# An antibody Fv against a MIP18 family-like protein

The target is a MIP18 family-like domain-containing protein from Candidatus Bipolaricaulota.

Target sequence: MPTVGQVRAVLRGVLDPEIGINVVDLGLIYAVQVEGERITVEMTLTSPSCPLASALPAQAERVLHERFPDYKVNVALVWEPHWSPEMMAEDVRRQLGAQ

Starting Fv, numbered sequentially along each chain: VH: EVQLVESGGGLVQPGGSLRLSCAASGYTFSIYFTHWVRQAPGKGLEWVGYNLPFAGSTNYNEKFKGRFTISSDKSKNTAYLQMNSLRAEDTAVYYCSRGDTPVLLRYWGQGTLVTVSS VL: DIQMTQSPSSLSASVGDRVTITCRASQAISSNLAWYQQKPGKAPKLLIYSASRLQTGVPSRFSGSGSGTDFTLTISSLQPEDFATYYCQEGYNTPLTFGQGTKVEIK

Backbone model:
């Protein structure tokens, strides 16, 4: 049975296509649950106007299903709470502030 | 001590163009939202749009899309509102605001007045 | 687009009065509502966010409540500096929309 940490590690391979930073370090992953043969993820985007909004959850589902083929994967897009830059990893905030 | 200072307002004729600036200080400009909100004399508040500098993303109130362009320069900690094809109804005080989310306007500048008149 | 309707449009009150302003959204917005105060010639100032959370530096006589479609700003004991126009703003999605404002005047 995969741990939450193992699921998050796989999700670090999913990059925001406009920013080029993975969805975990951007603070876009709000919840991960592993119960029985099911993996459930709640994720958000930095802006609700992102034109690639529907592509990112599907990519996350595909990546997780490829790593954990015996699991039913559901990645839901959620908007509450609204994303904030304070949700990013500290080193990412520092890196982006230096640009 | 978050500060935002708008500039560039003034008198312009209908059909004209004007670029407003919002100089930011006291915070990491590139990672927070900068919103533009306007207020016609004696009227309420109207959201124009926002920019998130590090991501290069913008979002507009559809009412202004095509005439107004929101942008920023991270190296100058400055946001811009380019207004084209101005009309009398665009006469307003224009505010910039730092948003901690795409929907919350936590800190505001003092505003800059744009008057569109013949 | 979400329509925000404030009530009343204006009111007159005396120092010390309890003042209640309401805001109704045209659809459910959960607790995604902010309240702003604006004095003549000044920028708006955030008072309340997430329906009930007090912004830093705002006096405790201000409070917010509600969720869904109906929201209330309360000033428990009106002070001379509270005479201003108050706006609600939905923070559910874009475009961001404001109520039309409530002017609080001295009686």
């Amino acid at each position: 049975m995969p741990t939450v940490g193992q699921v998050r590690a796989v999700l670090r391979g999913v990059l925001d296509p406009e920013i080029g930073i993975n969805v975990v370090d951007l603070g876009l992953i709000y919840a991960v649950q592993v119960e029985g043969e099911r993996i459930t993820v709640e994720m958000t985007l930095t802006s609700p106007s992102c034109p690639l909004a529907s592509a990112l959850p599907a990519q996350a589902e595909r990546v997780l299903h490829e790593r954990f083929p015996d699991y039913k994967v559901n990645v839901a897009l959620v908007w509450e709470p609204h994303w904030s830059p304070e949700m990013m990893a500290e080193d990412v905030r520092r890196q982006l502030g230096a640009q | 001590e978050v500060q935002l200072v708008e500039s560039g307002g003034g008198l312009v004729q209908p059909g004209g163009s004007l670029r407003l600036s919002c100089a930011a200080s006291g915070y990491t400009f590139s990672i927070y939202f900068t919103h533009w909100v306007r207020q016609a004399p004696g009227k309420g508040l109207e959201w124009v749009g926002y920019n998130l500098p590090f991501a290069g993303s913008t979002n507009y109130n559809e009412k202004f899309k095509g005439r107004f362009t929101i942008s920023s320069d991270k190296s100058k900690n400055t946001a811009y509102l380019q207004m084209n094809s101005l009309r009398a109804e665009d006469t307003a005080v224009y505010y910039c605001s730092r948003g901690d989310t795409p929907v919350l306007l936590r800190y505001w500048g003092q505003g800059t007045l744009v008057t569109v008149s013949s | 687009d979400i329509q925000m309707t404030q009530s009343p449009s204006s009111l007159s009150a005396s120092v010390g009065d309890r003042v209640t302003i309401t805001c109704r959204a045209s659809q459910a917005i959960s607790s995604n509502l902010a309240w702003y105060q604006q004095k003549p010639g000044k920028a708006p100032k955030l008072l309340i966010y997430s329906a009930s959370r007090l912004q830093t530096g705002v006096p405790s006589r201000f409070s917010g409540s509600g969720s869904g479609t109906d929201f209330t700003l309360t000033i428990s004991s009106l002070q001379p500096e509270d005479f201003a126009t108050y706006y609600c703003q939905e923070g559910y999605n874009t475009p961001l929309t404001f109520g039309q404002g409530t002017k609080v005047e001295i009686k």

All structures and binding effects here are computed from predicted interfaces, and none is measured.

## Around target E80 and H82

Step 1 combines VH Y50I in CDR-H2 with VL N32Y in CDR-L1, and predicted affinity falls sharply. VH Y50 hydrogen-bonds to target S47, and VL N32 to target E80. Isoleucine cannot supply the first bond, and tyrosine may be too long for the second. The variant has no reliable pose, and the two effects cannot be separated.

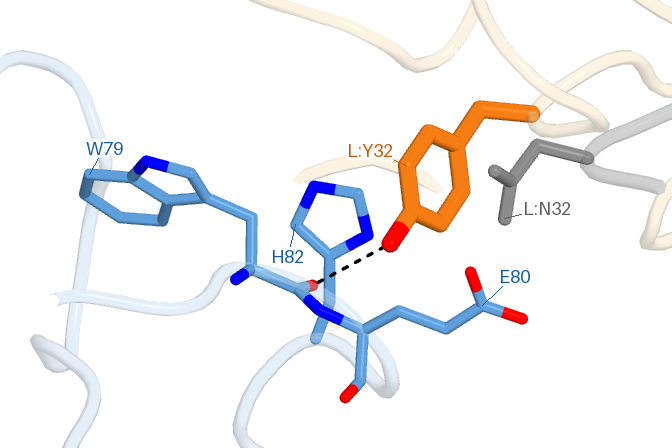
VL N32Y near target W79, E80 and H82, with the old side chain gray, the new one orange and target residues blue. Here and below, any dashes link polar atoms that lie close in one sampled model; only those that persist from model to model count as bonds in the text.

In step 2, VL S30E in CDR-L1 is predicted to be very damaging. The serine hydrogen-bonds to target E80, whereas glutamate would set one negative charge against another. That repulsion may be why the model cannot place the variant with confidence.

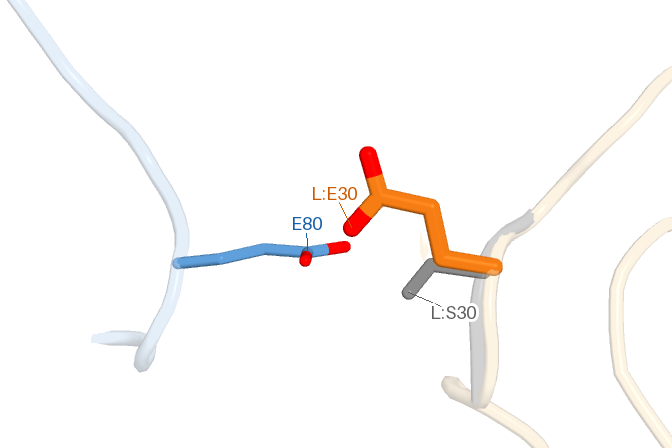
VL S30E beside target E80, with the variant overlaid on the earlier pose.

Step 3 makes VL Y92F in CDR-L3, with a large drop in predicted affinity. Tyrosine only grazes target E80 and H82, and phenylalanine grazes H82 alone, while VH F54 gains packing against target M88. These small changes do not explain so large a loss.

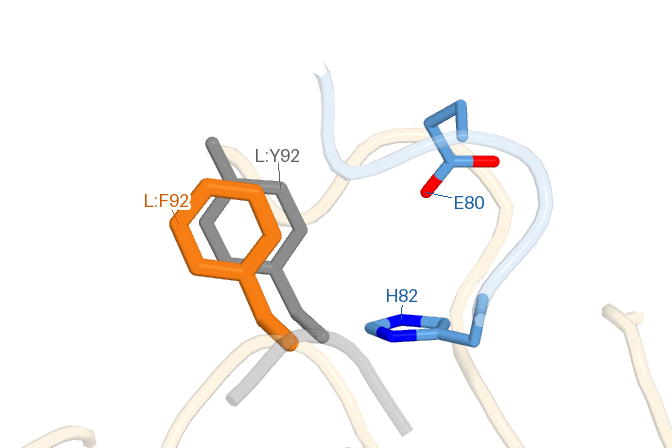
VL Y92F with target E80 and H82.

Predicted affinity falls with step 4, VH T101G in CDR-H3. Threonine rests against target H82, but glycine merely brushes target W83, and the pose shifts. VH Y50 switches its hydrogen bond from target S47 to E18. Despite new packing on target I21 and S47, VH F54 leaves target W83 and VH A55 leaves target I19. The threonine probably helps hold the Fv in register.

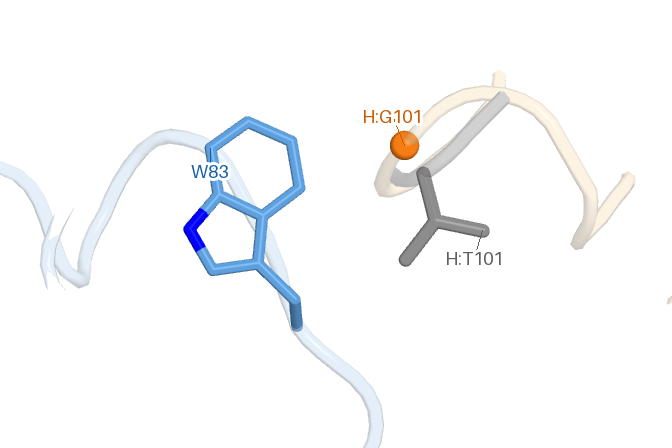
VH T101G near target W83, with the earlier binder overlaid on the new pose.

Step 5 pairs VL G91T with VL Y92F in CDR-L3 and is predicted to be strongly damaging. The backbone of VL G91 hydrogen-bonds to target H82, an approach that a branched side chain could obstruct. No dependable pose emerges, but VL Y92F is already costly alone, so the threonine's share is unknown.

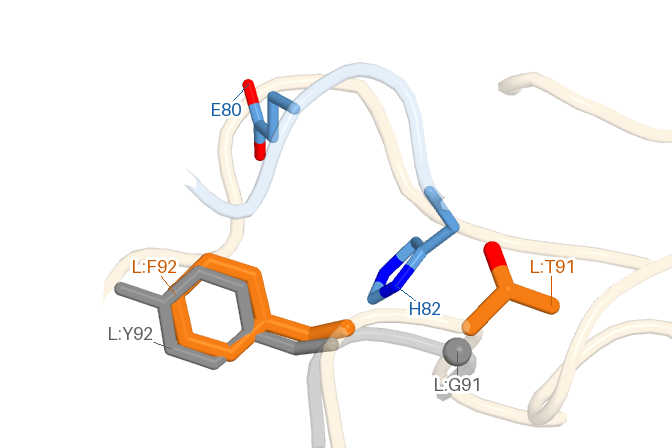
VL G91T and Y92F near target E80 and H82, overlaid on the earlier pose.

With VL N32L in step 6, predicted affinity falls steeply. Leucine is close to asparagine in size but cannot hydrogen-bond to target E80, and the binding pose becomes uncertain. This single mutation suggests that the position needs a polar group facing the carboxylate.

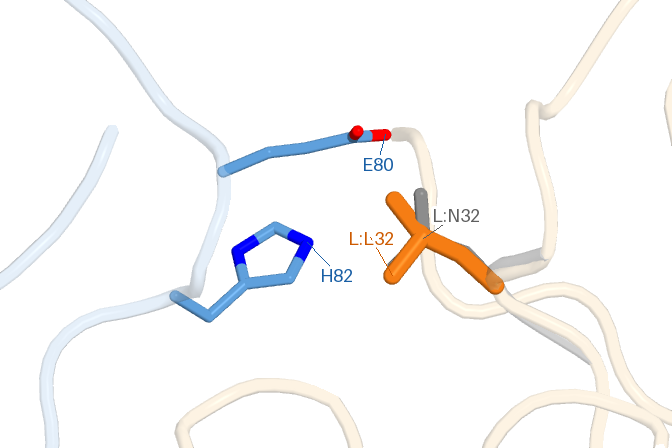
VL N32L near target E80 and H82, overlaid on the earlier pose.

Step 7, VL S30N, is predicted to be tolerated, with essentially no change. Asparagine keeps serine's hydrogen bond to target E80. Alongside step 2, this suggests that a neutral donor suits the site and an acid does not. The starting Fv remains the working design.

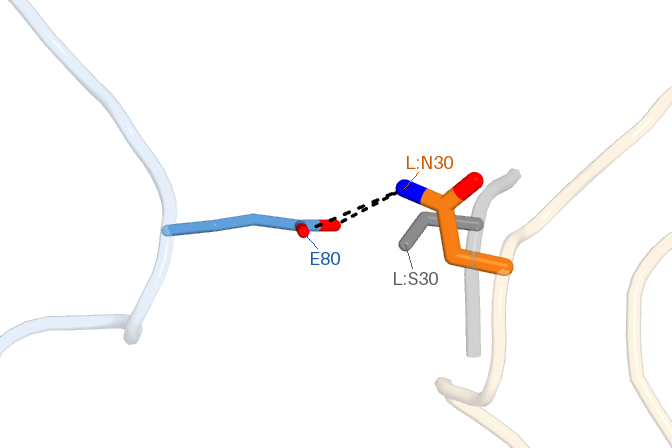
VL S30N beside target E80.

## Around target T46 to S49 and I19

Step 8 introduces VH F33Y in CDR-H1 and VL Y92R in CDR-L3, and predicted affinity rises. The VH 33 ring stays against target W83, while its added hydroxyl allows a hydrogen bond to the backbone of target T46. VL 92 goes from glancing contact to a backbone hydrogen bond with target H82. VH F54 also gains target L26 and M88, although VH T28 loses target G97. Neither mutation can be credited alone, and both enter the working design.

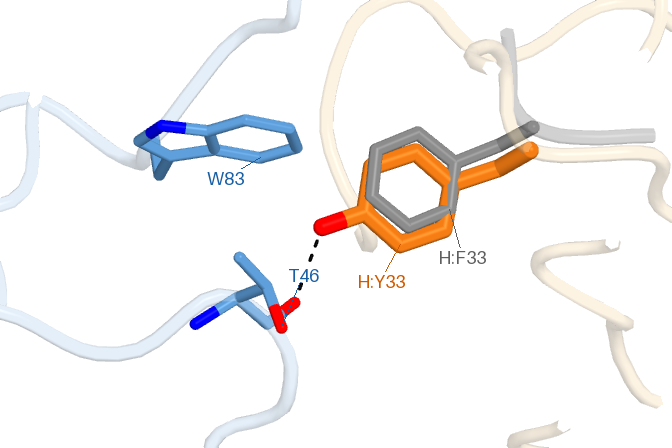
VH F33Y with target T46 and W83.

VL T94I in CDR-L3, step 9, is predicted to be damaging. Threonine scarcely reaches target S49, whereas isoleucine packs against it. A hydrocarbon side chain may be a poor partner for this small polar residue, despite the closer contact. VL T94 stays.

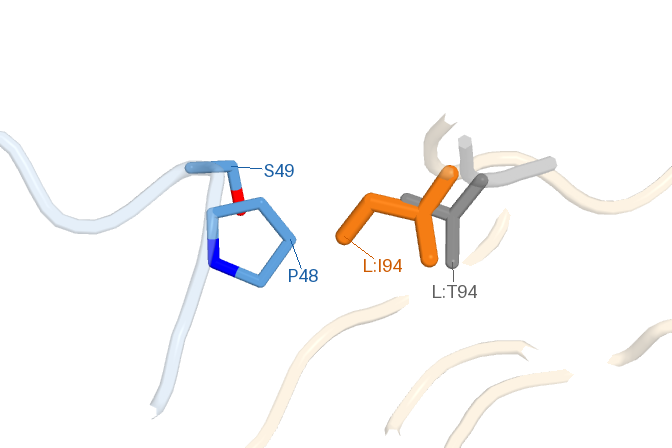
VL T94I with target P48 and S49.

Step 10 tests VH Y33Q with VL N93F in CDR-L3, and predicted affinity falls a long way. Glutamine loses both the bond to target T46 and the packing on target W83, only skimming target S47. At VL 93, slight contact with target P48 merely extends to S49. The pose shifts, turning VH Y50 from target S47 to E18 and taking VH F54 off target L26 and W83, though VH T28 regains target G97. Losing the VH 33 ring is a plausible cause, but it is not isolated.

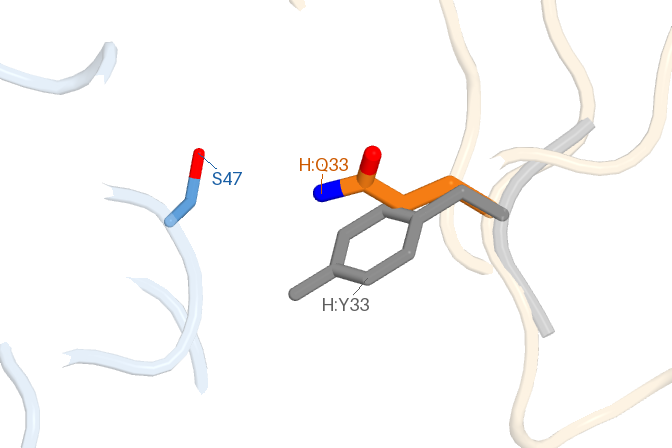
VH Y33Q near target S47, with the earlier binder overlaid on the new pose.

In step 11, VH A55M in CDR-H2 is predicted to be advantageous. Both residues pack against target I19, and no new partner appears. The longer, flexible methionine probably covers this hydrophobic side chain more fully. It joins the working design.

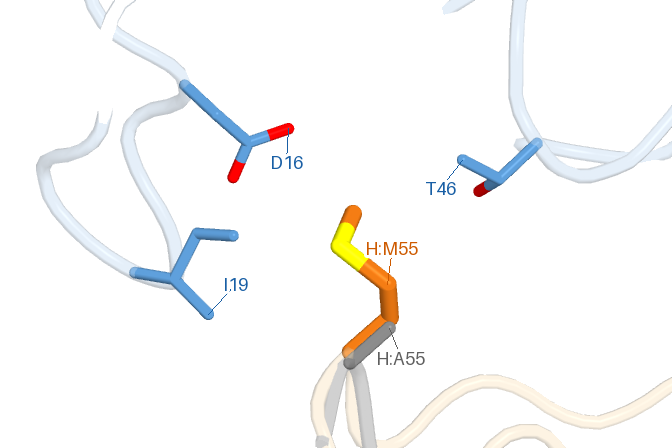
VH A55M with target D16, I19 and T46.

## The CDR3 loops and their neighbours

Step 12 combines VL N32F with the reversion VL R92Y, a pair predicted to be highly damaging. Phenylalanine lies against target E80 and H82 but gives up the hydrogen bond to E80. VL 92 keeps its backbone bond to target H82. The result fits the polar requirement suggested by step 6, although losing the arginine may also contribute.

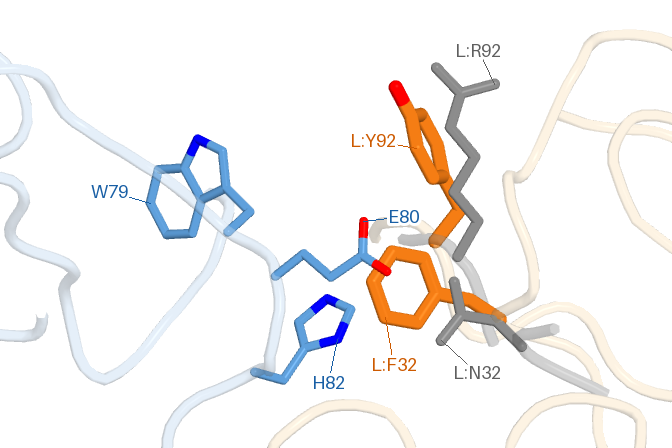
VL N32F and R92Y with target W79, E80 and H82.

Step 13 places VH D100E and VH T101E in CDR-H3, and predicted affinity falls heavily. In the working design, VH D100 lightly contacts target W83, S84 and P85, and VH T101 sits against target H82. Two longer acidic side chains may crowd this stretch or bury charge. Without a trustworthy pose, that remains a guess.

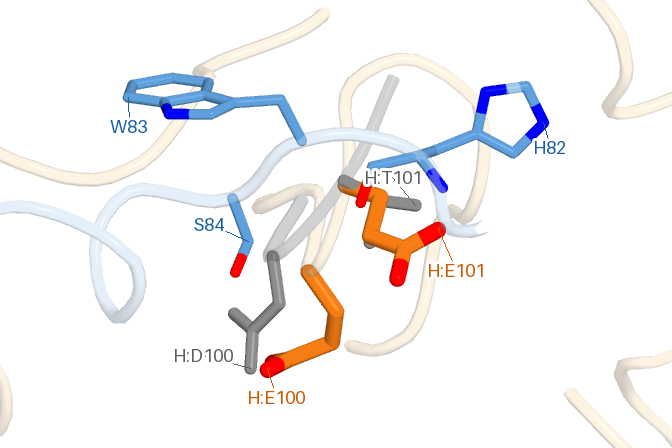
VH D100E and T101E near target H82, W83 and S84.

For step 14, VH V103P in CDR-H3 accompanies VL R92Y, with a large fall in predicted affinity. Both VH V103 and VL R92 engage target H82, by packing and by a backbone bond respectively. Proline could distort the loop, but the variant's pose is unresolved and the reversion may share the cost.

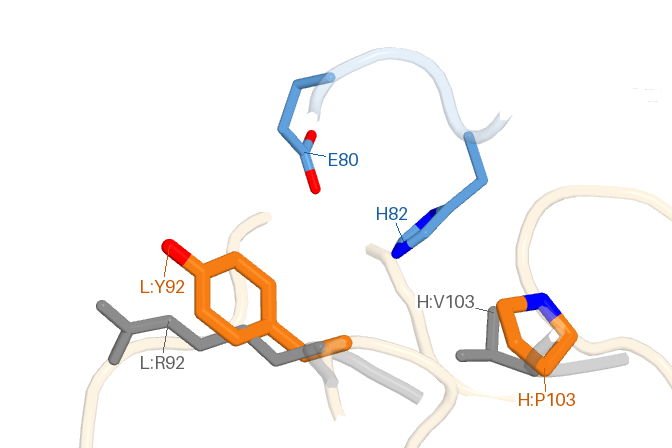
VH V103P and VL R92Y near target E80 and H82, overlaid on the earlier pose.

Predicted affinity rises with step 15, VH P102L in CDR-H3. Leucine packs against target P48 just as proline does, so the contacts alone do not explain the gain. A larger hydrophobic side chain may fit the ring better, or the freer backbone may relax the loop. The working design takes up VH L102.

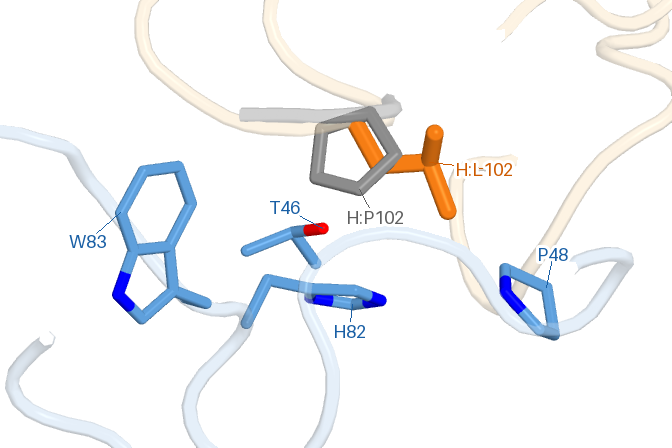
VH P102L with target T46, P48, H82 and W83.

Step 16, VH T101Y, is predicted to be severely damaging. Tyrosine retains the packing on target H82 and adds target S84, so no lost contact accounts for the result. Since glycine also does worse here, the site seems to prefer a compact side chain like threonine, which stays.

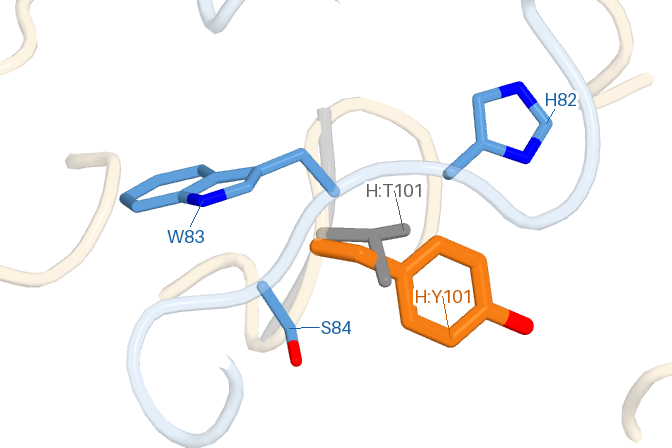
VH T101Y with target H82, W83 and S84.

## What the target wants

The best design is the one from step 15, carrying VH F33Y, A55M and P102L and VL Y92R. Its interface is confidently modelled, and its predicted affinity is far above that of the starting Fv.

Final sequence: VH: EVQLVESGGGLVQPGGSLRLSCAASGYTFSIYYTHWVRQAPGKGLEWVGYNLPFMGSTNYNEKFKGRFTISSDKSKNTAYLQMNSLRAEDTAVYYCSRGDTLVLLRYWGQGTLVTVSS VL: DIQMTQSPSSLSASVGDRVTITCRASQAISSNLAWYQQKPGKAPKLLIYSASRLQTGVPSRFSGSGSGTDFTLTISSLQPEDFATYYCQEGRNTPLTFGQGTKVEIK

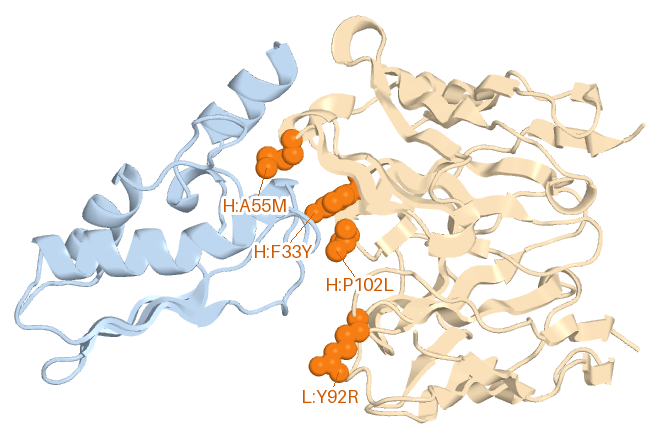
The final complex, with the target pale blue, the binder pale orange and side chains that differ from the start as orange spheres.

The predictions favor hydrophobic coverage of the target's nonpolar residues, with methionine at VH 55 on target I19 and leucine at VH 102 on target P48. Two positions never mutated also pack broadly: VH F54 on target I19, L26, W83, M88 and L96, and VH I31 on target P85, M88, R93 and L96.

Polar anchors accompany this packing. The predictions favor asparagine at VL 32 for target E80, and tyrosine at VH 33, for target T46 and W83, together with arginine at VL 92. VH Y50 and Y32 hydrogen-bond to target S47 and E86 respectively. Target H82 is held by the backbones of VL G91 and R92 and the compact side chains of VH T101 and V103.

The predictions argue against an acid at VL 30, a hydrophobic residue at VL 32, phenylalanine at VL 92, isoleucine at VL 94, and glycine or a bulky ring at VH 101. On this target, an added contact is no guarantee of higher predicted affinity.